# Mutating a nanobody against ribosomal protein bS20

The site on the bacterial small ribosomal subunit protein bS20 posed a problem of covering a helical, alanine-rich surface. Its side chains were mostly small or nonpolar, with a lysine and an arginine among them, so a binder had to accommodate both hydrocarbon and positive charge. All structures and binding effects described here were computed, and none was measured.

Target sequence: MPIIKSAIKRAKQNEVRRKQLLPYRTTMKTMIRRIVDLTKAGKQDEAAKHLAETFKAIDTAAKKNIIHPKNAARKKARVARLVANTQ

Starting nanobody: QVQLVETGGGLVQTGGSLRLSCKASGRIFFVFDMGWFRQAPGKERDFVAKIDFIEGTTTYADSVKGRFTISRDNASNMVYLLMNNLKPEDTAVYYCAARVLVTTSSGKTRLSGYWGQGTQVTVSS

This is the structural model for those sequences.
């Protein structure tokens, strides 16, 4: 049954892709959480040390289509404001 | 490591216009905001205008509202101050200021503030 074999192949490919993308999603969330936690603790100077890698993680997630480009822009604006101590 | 360079100062008659420019250069990861301060002889350095590089929000001193316009070019890390309807009391050295995220030698980043050397604006009566 060629149709059944094609559906099985596609399901396997989708699961491989999901597992490949999960680390990028997790990394983005971890980097953002670190900025949020540091700035809540009043450690904006320490948070600033991680801002570049946080931006990279957000941009990578957008490049991998994990989040929309507009969502990536909002996330970067949010973390930048937290580091600059602006509301 | 980071340098702010002002241009566009000079002598102008009352009612005239000038456009100041400031370029931030060096190992800059991100510009948070840029702005202008001014210092008349014998006076403290006063805030004039600022623009943030995140959303473009502008802030002006009351003494220049409606006469001065600040703008930015994020791609070139430049800020501009268009000064219209200049008055003798606008005479001062105008300093560019910026808050920037710089890249250190270790590849990490640091938030720092910088000042330019200033440009003289003289408004004759």
């Amino acid at each position: 049954m060629p149709i059944i074999k094609s559906a099985i192949k596609r399901a396997k490919q989708n699961e491989v892709r999901r597992k490949q993308l999960l680390p990028y999603r997790t990394t983005m969330k971890t980097m953002i959480r670190r900025i949020v936690d540091l700035t809540k603790a009043g450690k904006q100077d320490e948070a600033a040390k991680h801002l570049a890698e946080t931006f990279k993680a957000i941009d990578t997630a957008a490049k991998k289509n994990i989040i929309h480009p507009k969502n990536a822009a909002r996330k970067k604006a949010r973390v930048a404001r937290l580091v600059a101590n602006t509301q | 490591q980071v340098q702010l360079v002002e241009t566009g100062g000079g002598l102008v008659q009352t009612g005239g216009s000038l456009r100041l420019s400031c370029k931030a250069s060096g190992r800059i990861f991100f510009v948070f905001d840029m702005g202008w301060f001014r210092q008349a002889p014998g006076k403290e350095r006063d805030f004039v205008a600022k623009i943030d590089f995140i959303e473009g929000t502008t802030t002006y001193a009351d003494s220049v509202k409606g006469r001065f316009t600040i703008s930015r070019d994020n791609a070139s890390n430049m800020v501009y101050l268009l000064m219209n309807n200049l008055k003798p009391e606008d005479t001062a050295v105008y300093y560019c200021a910026a808050r920037v995220l710089v890249t250190t030698s270790s590849g990490k980043t640091r938030l720092s503030g910088y000042w330019g050397q200033g440009t003289q604006v003289t408004v004759s009566s």

Residues were numbered sequentially along each chain, without an antibody numbering scheme. Each step mutated the incumbent, the best design so far.

Step 1. Binding of the Arg99His, Thr109Gly variant was predicted to be weaker than the incumbent's. Both original CDR3 residues had hydrogen-bonded to the target backbone, Arg99 at Ala84 and Thr109 at Ala48. The variant could not be placed reliably, and neither mutation could be blamed alone.

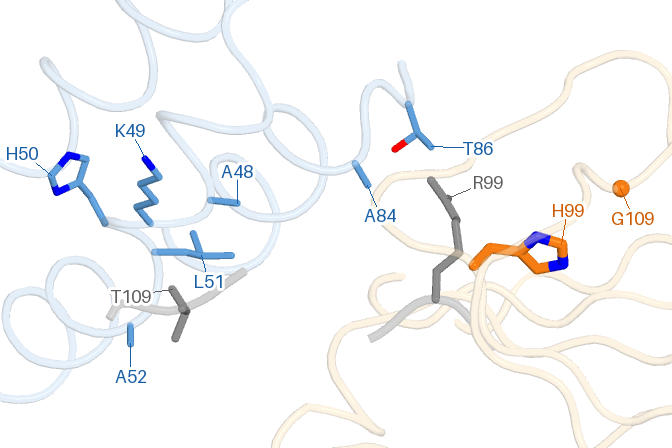
Arg99His and Thr109Gly near target Ala84 and Ala48, overlaid on the earlier pose, with old side chains gray, new ones orange and target residues blue. Only one of the repeated predictions is pictured each time, with dashes for its possible hydrogen bonds; the text follows the consensus of the predictions, so the two can differ.

Step 2. When the binder carried Asp52Ser and Arg99His, its predicted affinity fell. Binder Asp52, in CDR2, had made no consistent target contact, and the variant's position was uncertain. Suspicion rested on His99, shared with step 1 and perhaps too short to reach target Ala84.

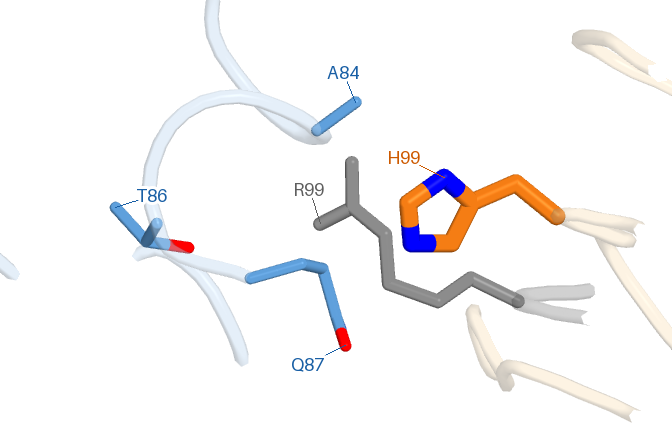
Arg99His near target Ala84, Thr86 and Gln87.

Step 3. With Thr109Lys, the modelled association deteriorated. No dependable binding geometry emerged. The long, charged lysine may have fitted poorly where threonine had bonded to the backbone of target Ala48, next to the likewise positive Lys49.

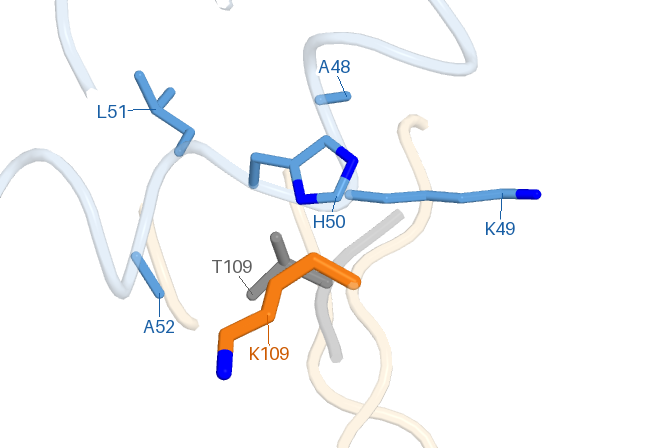
Thr109Lys beside target Ala48 to Ala52, overlaid on the earlier pose.

Step 4. The Phe29Glu, Lys108Gln variant was computed to bind more weakly than the incumbent. Phe29, in CDR1, had rested against target Ala52 and Phe55, whereas Lys108, in CDR3, had only grazed target Lys49 and His50. The variant's placement was unresolved. Putting a carboxylate on a nonpolar patch seemed the likelier cause, although it was not isolated.

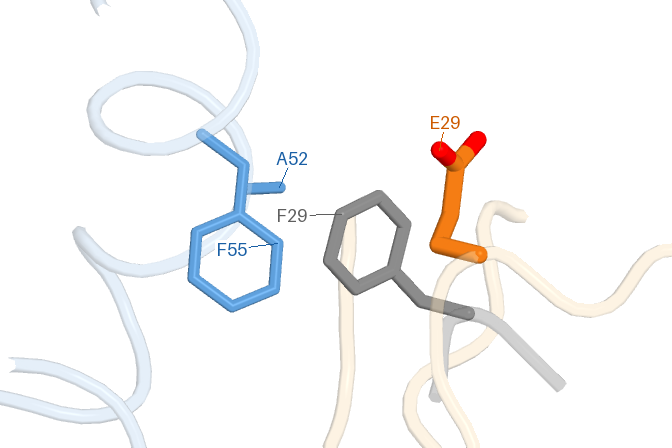
Phe29Glu near target Ala52 and Phe55.

Step 5. Once the binder carried Glu55Ile, its expected affinity dropped. Glu55, in CDR2, had lain along target Arg81 and formed a salt bridge with it. Isoleucine could offer no countercharge, which plausibly explained why no convincing complex was obtained.

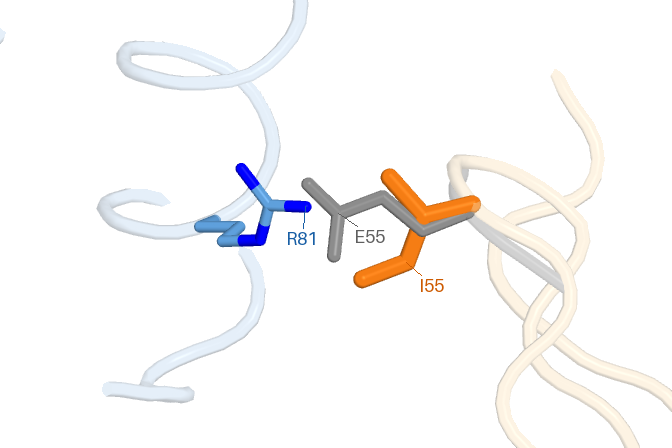
Glu55Ile near target Arg81, overlaid on the earlier pose.

Step 6. With Phe30Arg, the predicted association worsened. Phe30, in CDR1, had leaned on target Phe55, and the variant had no well-defined orientation. A charged group was probably a poor partner for this nonpolar patch on a basic protein.

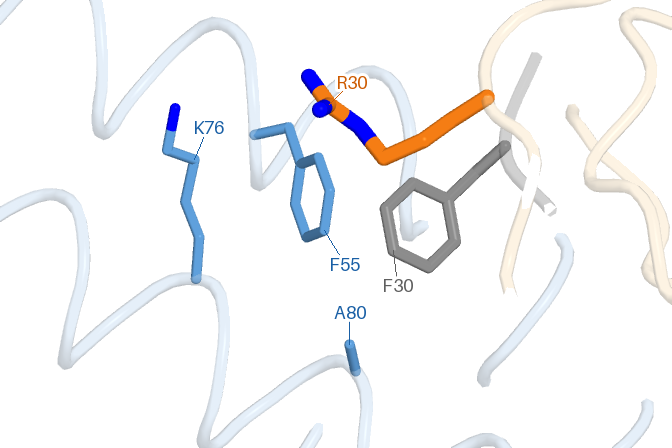
Phe30Arg near target Phe55, Lys76 and Ala80.

Step 7. Modelled binding of the Thr109Val variant was weaker than the incumbent's. Valine kept threonine's shape but lacked its hydroxyl, and the variant could not be positioned reliably. A branched side chain unable to hydrogen-bond may have been a liability beside the backbone of target Ala48.

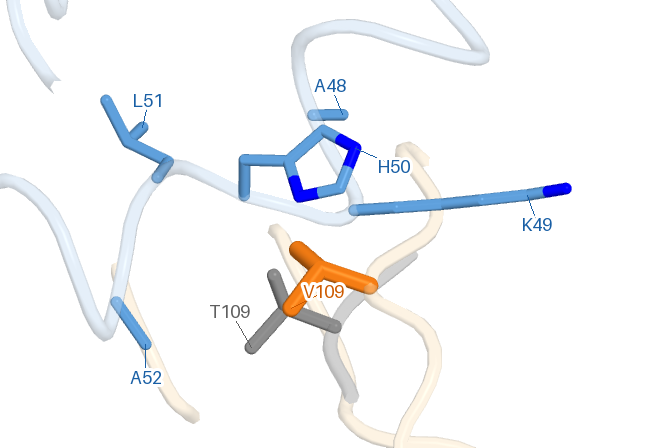
Thr109Val beside target Ala48 to Ala52, overlaid on the earlier pose.

Step 8. When the binder carried Leu111Thr, its predicted affinity rose, and this variant became the incumbent. Both side chains at this CDR3 position only brushed target Ala48 and Val83, so their contacts did not explain the gain. A smaller, more polar residue may have suited the interface rim or the loop's conformation.

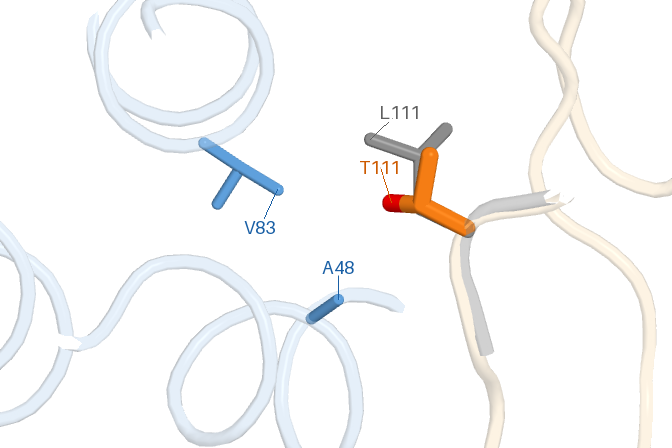
Leu111Thr near target Ala48 and Val83.

Step 9. With Ile54Val, the computed association deteriorated. Ile54, in CDR2, had spanned target Ala77, Ala80 and Arg81, but valine reached only Ala77. Elsewhere, binder Thr109 lost a contact it had by then made with target Ala52. Isoleucine's extra carbon apparently helped to fill the space over the small alanines.

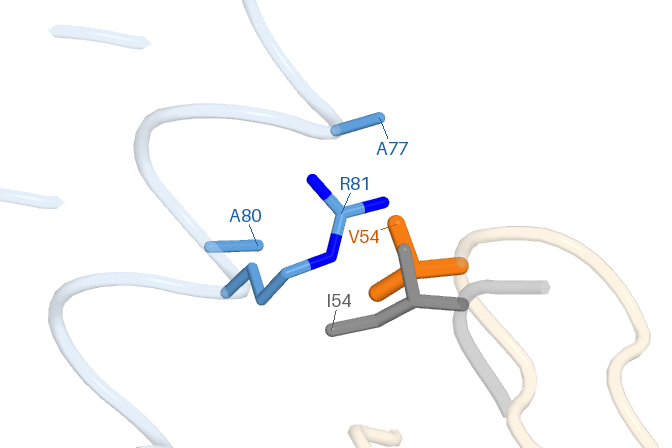
Ile54Val near target Ala77, Ala80 and Arg81.

Step 10. Binding of the Arg99Met, Leu101Lys variant was predicted to be far weaker than the incumbent's. Methionine could not reproduce arginine's hydrogen bond to target Ala84, and lysine brought charge where Leu101, in CDR3, had covered target Ala48 and Leu51. No credible arrangement was found, and either mutation could have been responsible.

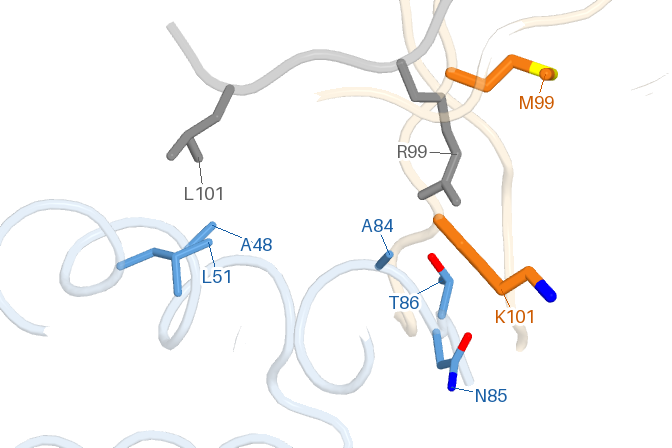
Arg99Met and Leu101Lys near target Ala48, Leu51 and Ala84, overlaid on the earlier pose.

Step 11. Once the binder carried Phe32Asn, its predicted affinity fell steeply. The CDR1 ring had nestled against target Leu51, Val83 and Ala84, and without it the complex was ill-defined. A small polar amide presumably could not cover this hydrophobic cluster.

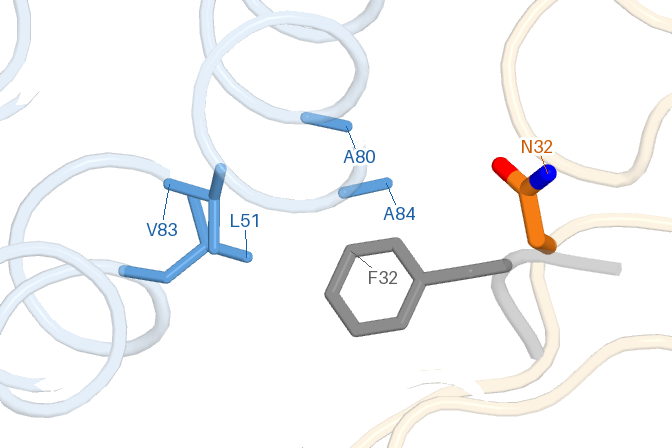
Phe32Asn near target Leu51, Ala80, Val83 and Ala84.

Step 12. With Thr104Asp and Thr109Gly, the modelled association improved, and both were carried forward. Position 104, in CDR3, made no lasting target contact before or after. Gly109 gave up threonine's hydrogen bond to target Ala48 and its contact with Ala52, but kept a backbone-to-backbone hydrogen bond with Lys49. Glycine may have let the loop settle, unlike lysine or valine, or aspartate may have complemented the target's positive charge. The effects were not separated, but the result further implicated Arg99His in step 1.

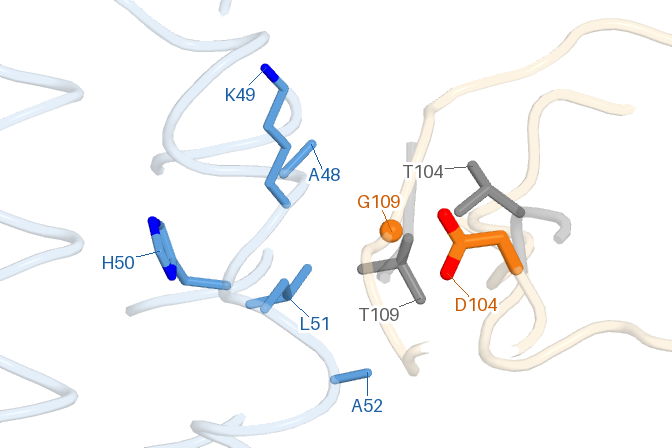
Thr109Gly and Thr104Asp, with target Ala48 to Ala52.

Step 13. The Phe30Ile variant was computed to bind more strongly than the incumbent and replaced it. Phe30 had by then touched target Phe55 and Ala80, while isoleucine retained only Phe55. The contacts left the gain unexplained, but the contrast with Phe30Arg suggested that nonpolar character mattered here more than aromaticity.

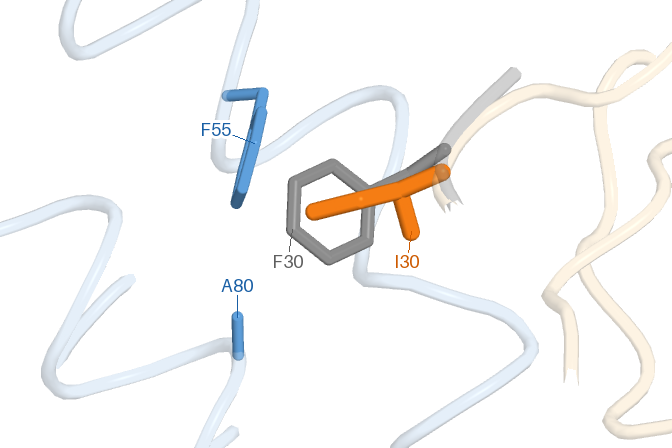
Phe30Ile near target Phe55 and Ala80.

Step 14. When the binder carried the reversion Thr111Leu, its expected affinity declined. Leucine pressed against target Gln44, Ala48 and Val83, whereas threonine had merely skimmed the latter two. More contact thus brought no advantage, and the preference for threonine agreed with step 8.

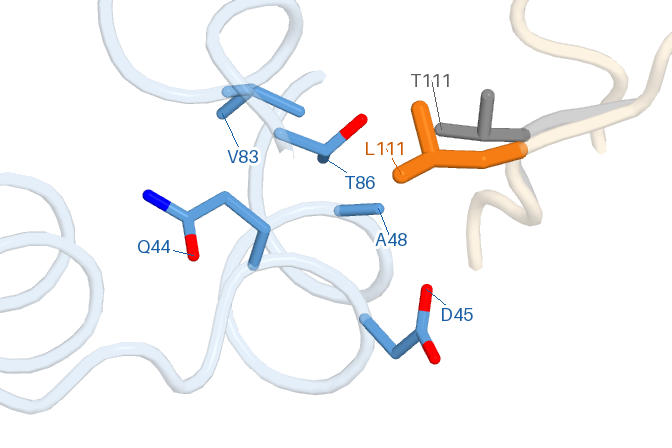
Thr111Leu near target Gln44, Ala48 and Val83.

Step 15. With Phe32Trp and Leu101Asn, the predicted association deteriorated sharply. The binder shifted, and Trp32 met target Ala80 and Ala84 without phenylalanine's contacts to Leu51 and Val83. Asn101 lost leucine's hold on target Ala48 and Leu51. An oversized ring, a polar replacement for leucine, or both may have disrupted the fit around Leu51.

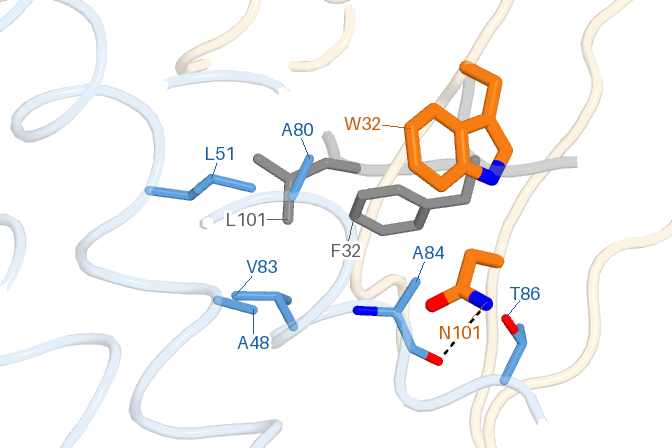
Phe32Trp and Leu101Asn near target Ala48, Leu51, Ala80, Val83 and Ala84.

Step 16. Modelled binding of the Phe32Leu, Arg99Ile variant was far weaker than the incumbent's. Leucine replaced the ring that had covered target Leu51, Val83 and Ala84, while isoleucine lacked arginine's hydrogen-bond donors. The variant's placement was uncertain, and the cost could not be apportioned.

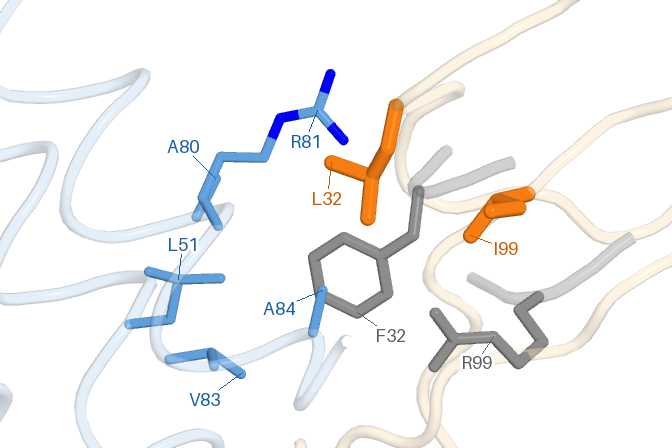
Phe32Leu and Arg99Ile near target Leu51, Val83 and Ala84.

The best design came from step 13 and carried Phe30Ile, Thr104Asp, Thr109Gly and Leu111Thr. It was predicted to bind far better than the starting nanobody, with moderate confidence in the modelled interface.

Final sequence: QVQLVETGGGLVQTGGSLRLSCKASGRIFIVFDMGWFRQAPGKERDFVAKIDFIEGTTTYADSVKGRFTISRDNASNMVYLLMNNLKPEDTAVYYCAARVLVTDSSGKGRTSGYWGQGTQVTVSS

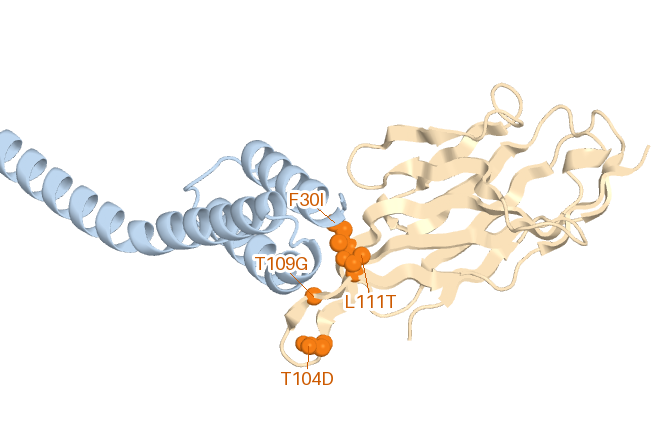
The final complex, with the target pale blue, the binder pale orange and the side chains that differ from the start as orange spheres.

Overall, the predictions favored well-fitted nonpolar side chains over the target's helices. Binder Phe32 covered Leu51, Val83 and Ala84, Ile54 spanned Ala77, Ala80 and Arg81, and Ile30 met Phe55. Binder Phe29, against Ala52 and Phe55, and Leu101, against Ala48 and Leu51, completed this surface, although neither was mutated alone.

The favored polar anchors were binder Glu55, paired with target Arg81, and Arg99, bonded to the backbone of Ala84, though Arg99 too was only replaced alongside other mutations. In CDR3, the predictions preferred threonine at 111 and, jointly, Asp104 and Gly109, with Gly109's backbone bonding to target Lys49 and binder Lys108 resting against that same residue. They disfavored polar or charged residues on the nonpolar patches, shortening Ile54, removing the salt bridge, lysine or valine at 109, and leucine at 111.